Substitutions in a minibinder against an IS110 family transposase

The target is an IS110 family transposase from Cytophagales: MQISVLTLEKLKDLQANRRRLLKSLQTIRTSSEELKQFDTSTAKLMDKINREAIRGLEKSLDKVDEQILTFIGEDETLKQKYDLMLSIKGVGKVLAAMLLVYTHGFNRLADSRKLACYSGVAPFTYESGTSIRGKTGVSQFANGELKRVLHMAAVSSVQHNPELHDYYKRKVEEGKNKMSVINAVRNKLLHRIVAVIKRGTPYELNLKNNL

The starting design is a 69-residue minibinder: MKEYKDYEDYALRNLEGFAKAILGLFGPDDDIDEIIEWAKEEFGEEVVTKKLQRALRKEMERRRKEAEQ

The two are predicted to dock like this:
Amino acid sequence: MQISVLTLEKLKDLQANRRRLLKSLQTIRTSSEELKQFDTSTAKLMDKINREAIRGLEKSLDKVDEQILTFIGEDETLKQKYDLMLSIKGVGKVLAAMLLVYTHGFNRLADSRKLACYSGVAPFTYESGTSIRGKTGVSQFANGELKRVLHMAAVSSVQHNPELHDYYKRKVEEGKNKMSVINAVRNKLLHRIVAVIKRGTPYELNLKNNL
Amino acid sequence: MKEYKDYEDYALRNLEGFAKAILGLFGPDDDIDEIIEWAKEEFGEEVVTKKLQRALRKEMERRRKEAEQ
Repeated sequence: MQISVLTLEKLKDLQANRRRLLKSLQTIRTSSEELKQFDTSTAKLMDKINREAIRGLEKSLDKVDEQILTFIGEDETLKQKYDLMLSIKGVGKVLAAMLLVYTHGFNRLADSRKLACYSGVAPFTYESGTSIRGKTGVSQFANGELKRVLHMAAVSSVQHNPELHDYYKRKVEEGKNKMSVINAVRNKLLHRIVAVIKRGTPYELNLKNNL
Repeated sequence: MKEYKDYEDYALRNLEGFAKAILGLFGPDDDIDEIIEWAKEEFGEEVVTKKLQRALRKEMERRRKEAEQ
């Protein structure tokens, strides 16, 4: 069954608008928070002035998210892949929707190594005699945003996914650098995502414990 | 944050949420300067603004105070 190219283009546009709304919201909120260090009364005034703008941005973000879910739900293949990703504890709605857009419904980057490289959690390969690093524009721009969302998924996973919780705890107790272990968790999440997409069935914890 | 079903969305909407997410697997004894330099490499210097760095330090200080109780 083929995924609708029109639906993917709509999702891409909605994700881009979501980013713009988020950036605006973050900008307004951080300006008053910084001012609180020097002038609490002026910071309160600024918060009052910006109240309606913040409420409007939050409402727009909710509407964009609702529409993203609507378009995913209108395509049986996208909905299936979305639900498969959500079966992995730690993978949330934001990450799942983002990956559908970046992978073109998993028609591209459907290999865990390639997805890890494009996500910026695995090293790029250089050719001898030429220097090419992160040369696709999508990979470079996606690295920052996707890395942020993957980091949040990694934190959530260590807190709520028993396998990844035990993995993180064990590696840290072995003396491994926490930042390296976090990167390993992000790579494990990407491997699991690709596996459920290829297999077409939800993630099952016991599959990894066979000798 | 704890009852928020989509942790990613919460952290992205809020500078303090993003700072908490970055620090989510670190403890009060970890070196905040090393964490900030790591975050610059991971997320880019344009993302790890002075504002975010202050939020990270503020959150670490809060965690240190809690650990002293």

All structures and binding effects described here come from computation, and none has been measured.

Round 1 makes L12V/I22N in the starting design, the first template. Binder L12, in helix 1, contacts target V94, V149 and M152, while I22, in helix 2, grazes target H151. The binder ends up with about the same predicted binding, and the template stays. V12 rests on target L22 instead, and N22 hydrogen-bonds to H151, so a polar gain may offset lost packing.

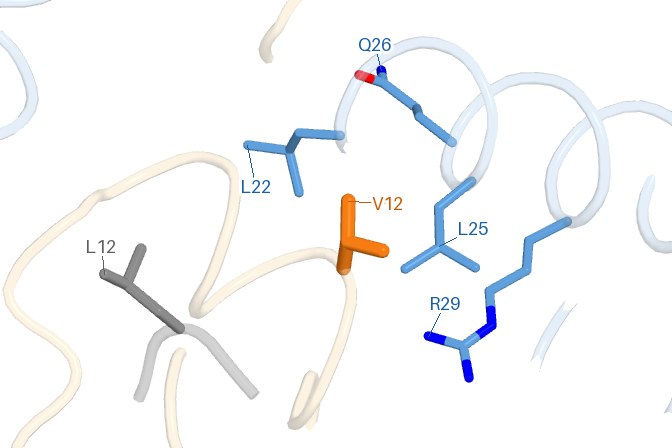
L12V near target L22, L25, Q26 and R29, with the old side chain gray, the new one orange and target residues blue. Only one of the repeated predictions is pictured each time, with dashes for its possible hydrogen bonds; some don't hold up in repeat predictions, and the text doesn't count them.

Round 2 tries A19L at a helix 2 position with no lasting target contact. The predicted effect on binding is favorable, and A19L joins the template. L19 also stays off the target, but binder Y7 now reaches target H160, and binder E8 reaches target A153. The larger side chain may act indirectly, by adjusting how the binder's helices sit.

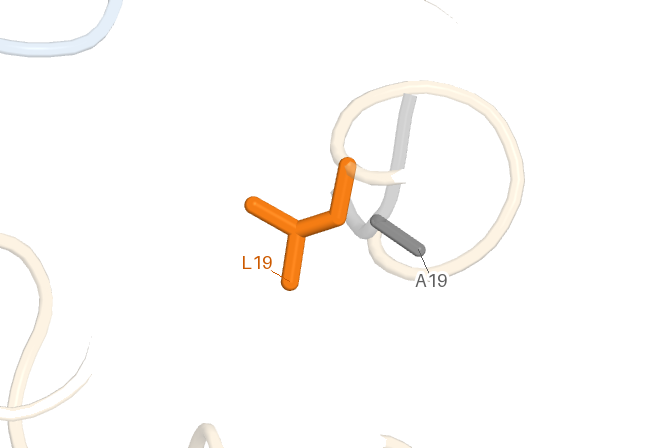
A19L, with no target residue near enough to draw.

Round 3 evaluates G24V, replacing a helix 2 glycine that does not engage the target. The result is a far looser predicted binder than the template, which is kept. V24 meets target Q159, but binder L12 loses target M152 and other helix 1 contacts rearrange. A branched side chain may be hard to accommodate in this template.

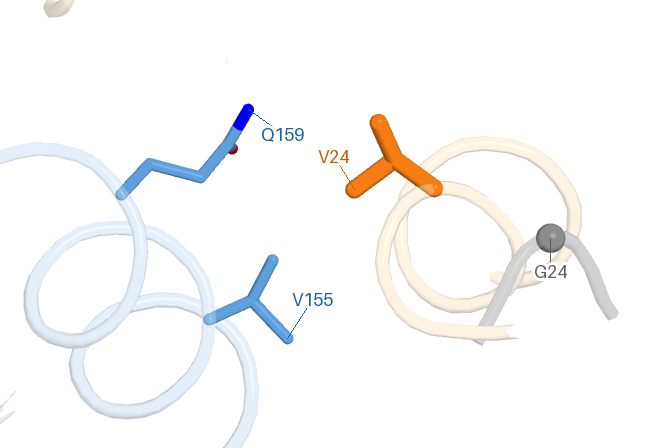
G24V beside target V155 and Q159.

Round 4 tests R13N/F43M. Binder R13, in helix 1, forms salt bridges with target D62 and D65, and F43, in helix 3, lies against target R148, H151 and M152. Predicted recognition of the target is poorer, and the pair is dropped. M43 keeps those neighbors, whereas the short, neutral N13 loses touch with the target, making the missing salt bridges the likelier cause.

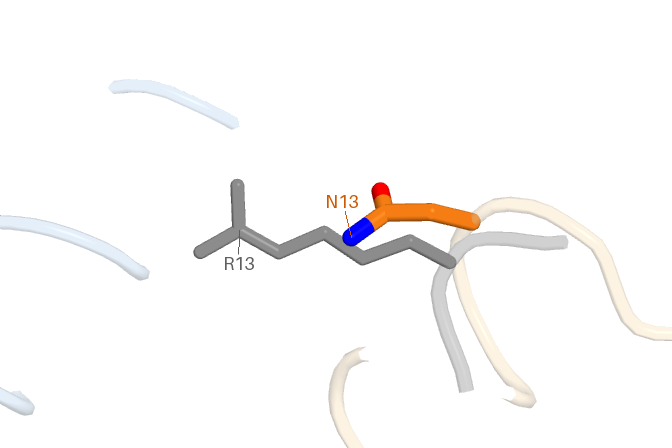
R13N, with no target residue within drawing distance.

Round 5 makes I22T, where the binder's isoleucine now leans on target V155. The modelled hold on the target is far weaker, so the template is unchanged. T22 still touches V155, but binder Y7 loses target H160 and binder W38 loses target I182. A hydroxyl that gains no hydrogen bond to the target may be a poor exchange for nonpolar surface.

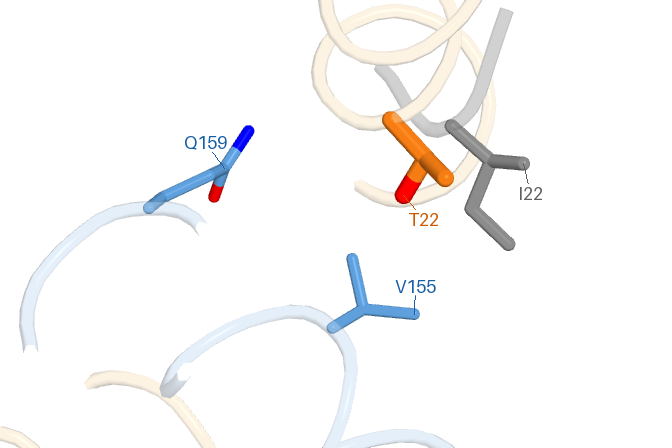
I22T beside target V155 and Q159.

Round 6 reverses a charge with E3K, at a binder loop position that has no steady partner on the target. Computationally, this binder binds less well than the template and is set aside. K3 finds no partner either, and binder E8 trades target A153 for V94. The contacts do not explain the result.

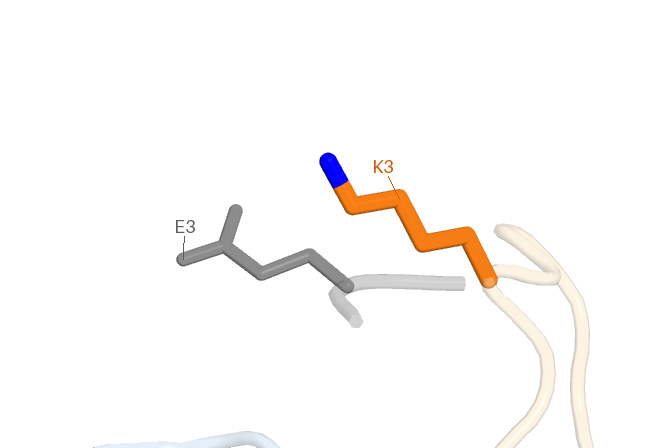
E3K, with no target residue close enough to show.

Round 7 combines G24V/A39L, in binder helices 2 and 3, where neither old residue keeps contact with the target. The binder is predicted to end up binding better, and both substitutions enter the template. V24 meets target Q159 as in round 3, while L39 stays off the target. Only A39L separates the two variants, so it makes the difference when V24 is present, perhaps through packing within the binder.

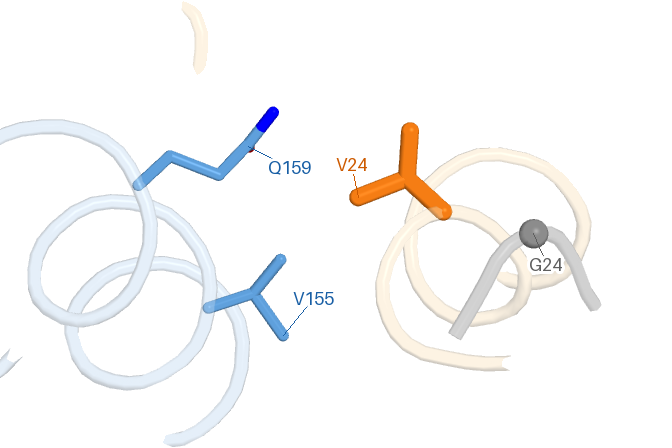
G24V with target V155 and Q159.

Round 8 introduces L12H/W38N. Binder L12 now touches target L22, M98, E145 and V149, and W38, in helix 3, spans target H151, M179 and I182. The computed effect on binding is unfavorable, and neither is kept. H12 finds target V94, V149 and M152, but N38 retains only M179. Losing the broad indole ring is a plausible cost, though the histidine may contribute.

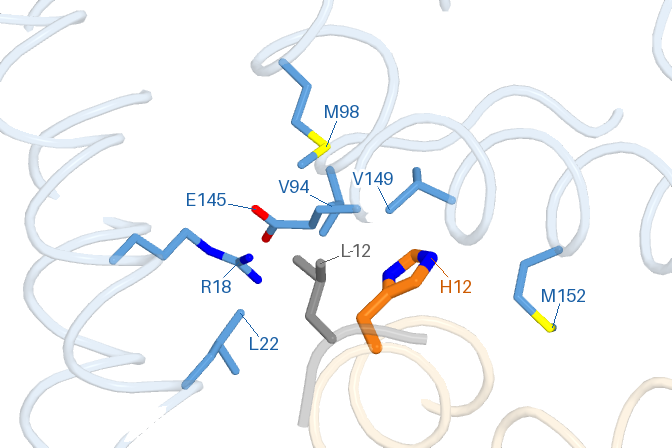
L12H among target residues including L22, V94, V149 and M152.

Round 9 evaluates E3K/E8D/A21L/I22T. In the binder, E3 is off the interface, E8 in helix 1 hydrogen-bonds to the backbone of target G92, V94 and L95, and A21 and I22 in helix 2 touch target M152 and H151 respectively. The result is a tighter predicted binder and becomes the template. D8 keeps the bonds to V94 and L95, L21 offers M152 a larger nonpolar group, and K3 remains unengaged. Binder Y7 gains target S156, Q159 and H160. T22 now hydrogen-bonds to H151, which may explain why threonine is tolerated here, unlike in round 5, but no single substitution can be credited.

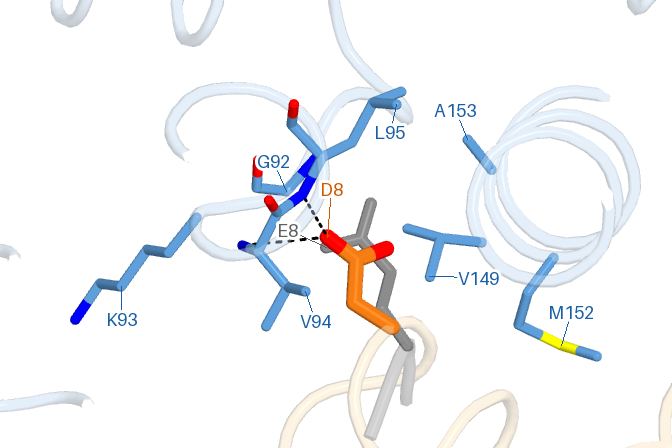
E8D near target residues including G92, K93, V94 and L95.

Round 10 tries R13K/F43W. Binder R13 pairs with target E58, D62 and D65, and F43 rests against target K147, R148 and H151. Modelled recognition is poorer, and the template stands. W43 keeps the same partners, but K13 loses the salt bridges and sits near the positive target R18. Charge alone may not replace arginine's reach and branched tip.

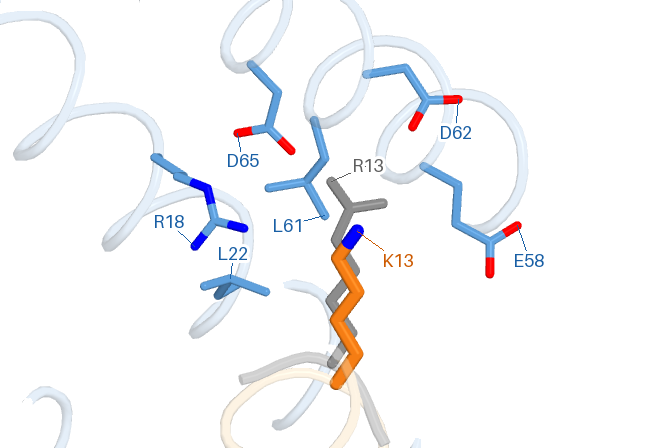
R13K with target R18, L22, E58, L61, D62 and D65.

Round 11 makes A11L in helix 1. Binder A11 nestles against target R148, V149 and M152, with a backbone hydrogen bond to R148. The predicted hold is far weaker, and alanine stays. L11 keeps only M152, and binder Y7 and D8 lose hydrogen bonds, suggesting that leucine is too large to let this helix sit close.

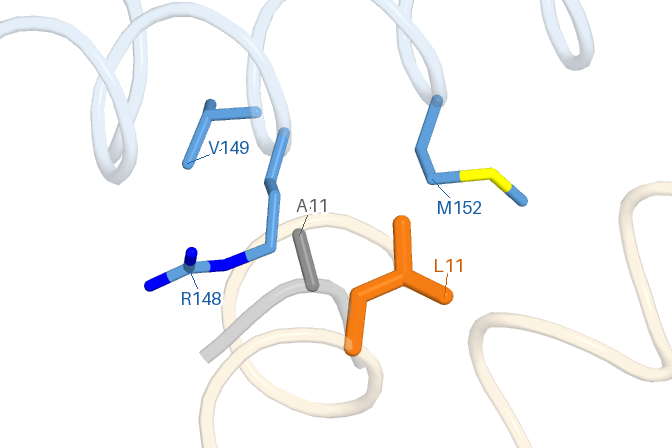
A11L against target R148, V149 and M152.

Round 12 tests L21F, where the binder's leucine touches target M152. Computed binding compares unfavorably with the template, which keeps L21. The ring adds target V155 and S156, but binder Y7 loses target M152, S156 and Q159. The two aromatic side chains probably compete for the same surface.

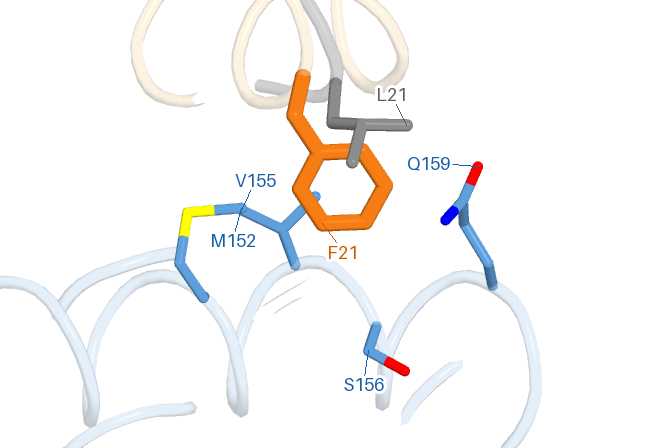
L21F near target M152, V155, S156 and Q159.

Round 13 combines T22L/V47W. Binder T22 hydrogen-bonds to target H151, and V47, in a loop, touches target R148. The binder ends up with worse predicted binding, and the pair is discarded. L22 turns to target V155, W47 adds target M152, and the binder shifts on the target. The lost hydrogen bond, the added bulk or both could be responsible.

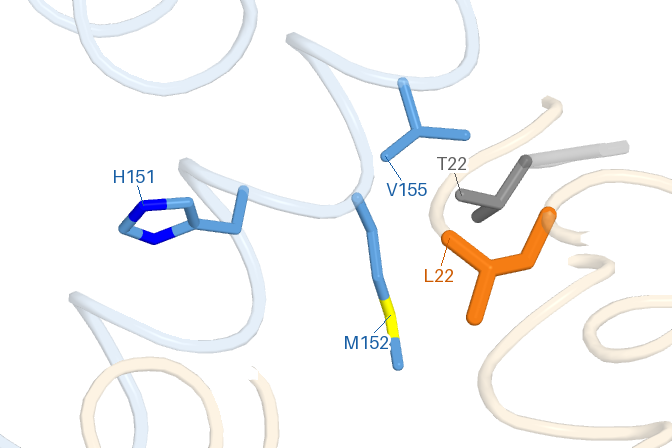
T22L beside target H151, M152 and V155.

Round 14 introduces L12D/L21E/E34K/F43L. Binder L12 contacts target L22, E145 and V149, L21 touches target M152, E34 in helix 3 touches target M179, and F43 lies along target K147, R148 and H151. The predicted effect is roughly null, and the template is retained. D12 forms a salt bridge with target R18, and L43 contacts target R148, H151 and M152, while E21 and K34 only brush the target. New charge pairing may balance the lost packing.

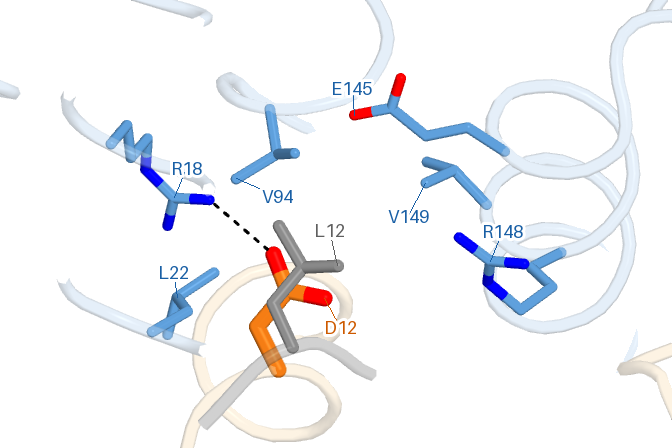
L12D among target residues including R18, L22, E145 and V149.

Round 15 evaluates K51A in helix 4, where the binder's lysine lies against target E33 and near the like-charged K36. The result is a looser predicted binder and is not carried forward. A51 no longer reaches the target, and binder D8 and A11 lose hydrogen bonds. The contact with acidic E33 seems to outweigh any repulsion from K36.

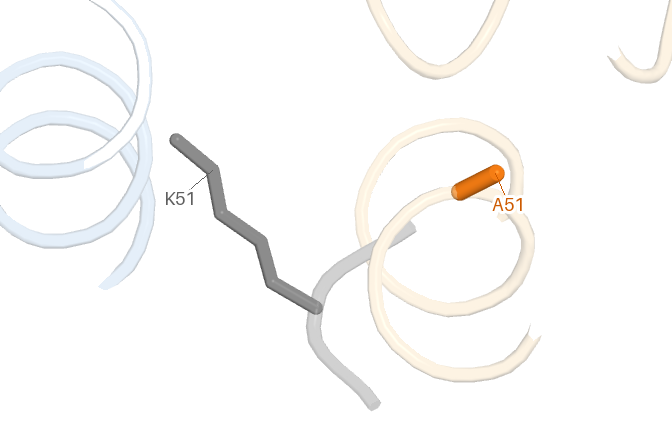
K51A, with no target residue near enough to appear.

Round 16 tries L21P/F43Y, replacing binder L21 on target M152 and binder F43 on target K147, R148 and H151. Predicted recognition is far poorer, and the template stays. P21 still touches M152, and Y43 adds hydrogen bonds to target H151 and R186, yet binder A11 loses R148. Proline may distort helix 2, though its effect is not isolated.

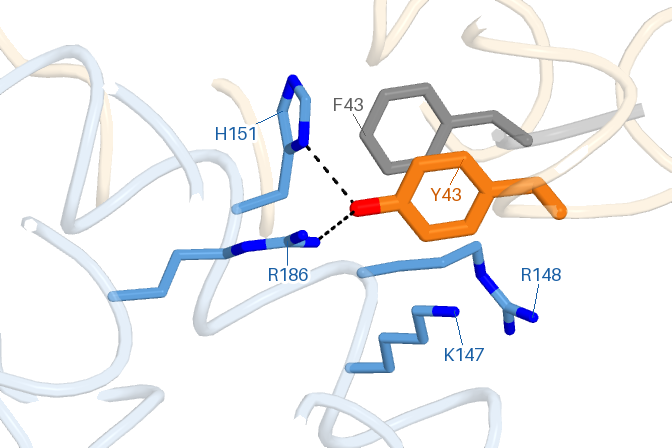
F43Y with target K147, R148, H151 and R186.

Round 17 makes L12A/F18R/F26Y/K51E. Binder L12 touches target L22, E145 and V149, and F18 in helix 2 covers target R148, H151 and M152. Binder loop residue F26 meets target K178, M179 and I182, and K51 meets target E33. The modelled hold is far weaker, and none is kept. A12 disengages, R18 of the binder keeps only M152, Y26 loses I182, and E51 lies beside target E33 and E34. Reduced packing and charge repulsion probably add up.

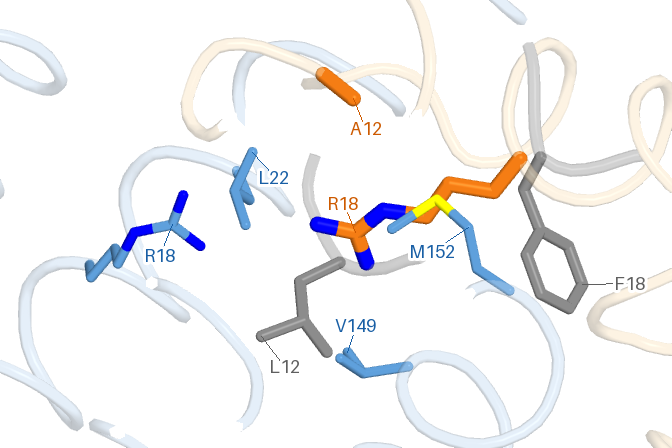
L12A and F18R near target R18, L22, V149 and M152.

Round 18 tests Y7L/L21P/L25A/I35Y. Binder Y7, in helix 1, contacts target M152, V155, S156, Q159 and H160, and L25, in helix 2, lies against target V155, V158 and I182. Binder L21 touches target M152, and I35, in helix 3, touches target M179. Computationally, this variant binds far less well than the template and is dropped. The binder shifts, with L7 keeping only S156, P21 disengaged, A25 left with a backbone hydrogen bond to target Y168, and Y35 still on M179. Smaller side chains and a helix proline are both likely costs.

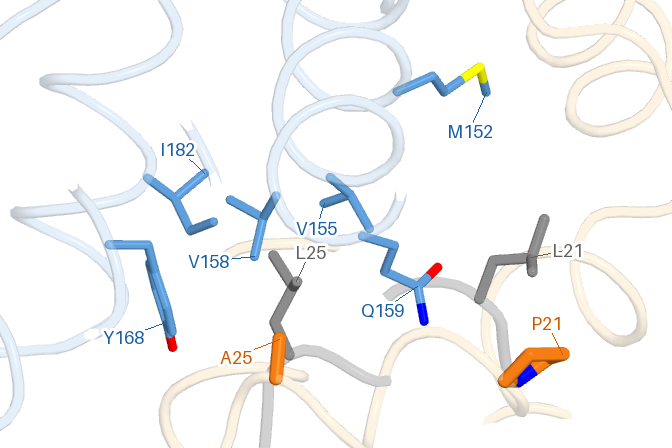
L25A and L21P near target M152, V155, V158, Q159, Y168 and I182.

The best design is the round 9 template, E3K/E8D/A19L/A21L/I22T/G24V/A39L. It is predicted to bind far better than the start, with a confidently modelled interface: MKKYKDYDDYALRNLEGFLKLTLVLFGPDDDIDEIIEWLKEEFGEEVVTKKLQRALRKEMERRRKEAEQ

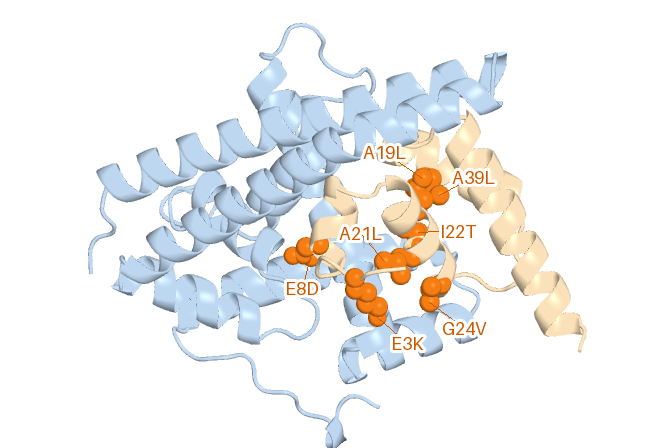
The final complex, with the target pale blue, the binder pale orange and side chains that differ from the start as orange spheres.

The predictions favor a binder that covers the target surface from R148 to H160, together with M179 and I182, using aromatic and aliphatic side chains. Binder Y7, F18, L21, L25, F26, W38 and F43 supply these, although most were changed only in combination. Size matters: binder position 11 does much better with alanine than leucine, and position 21 better with leucine than phenylalanine. Position 12 appears more tolerant, accepting valine or aspartate alongside other substitutions.

Around that surface, the predictions favor an acidic residue at binder position 8 facing the backbone of target V94 and L95, arginine at 13 for target E58, D62 and D65, and lysine at 51 beside target E33. Binder T22 appears suitable when it can hydrogen-bond to target H151. Away from the interface, binder L19 helps, and V24 is favored only together with L39. The predictions argue against proline at binder position 21, bulk that displaces Y7 or helix 1, and trimming large nonpolar contacts such as L25 and W38.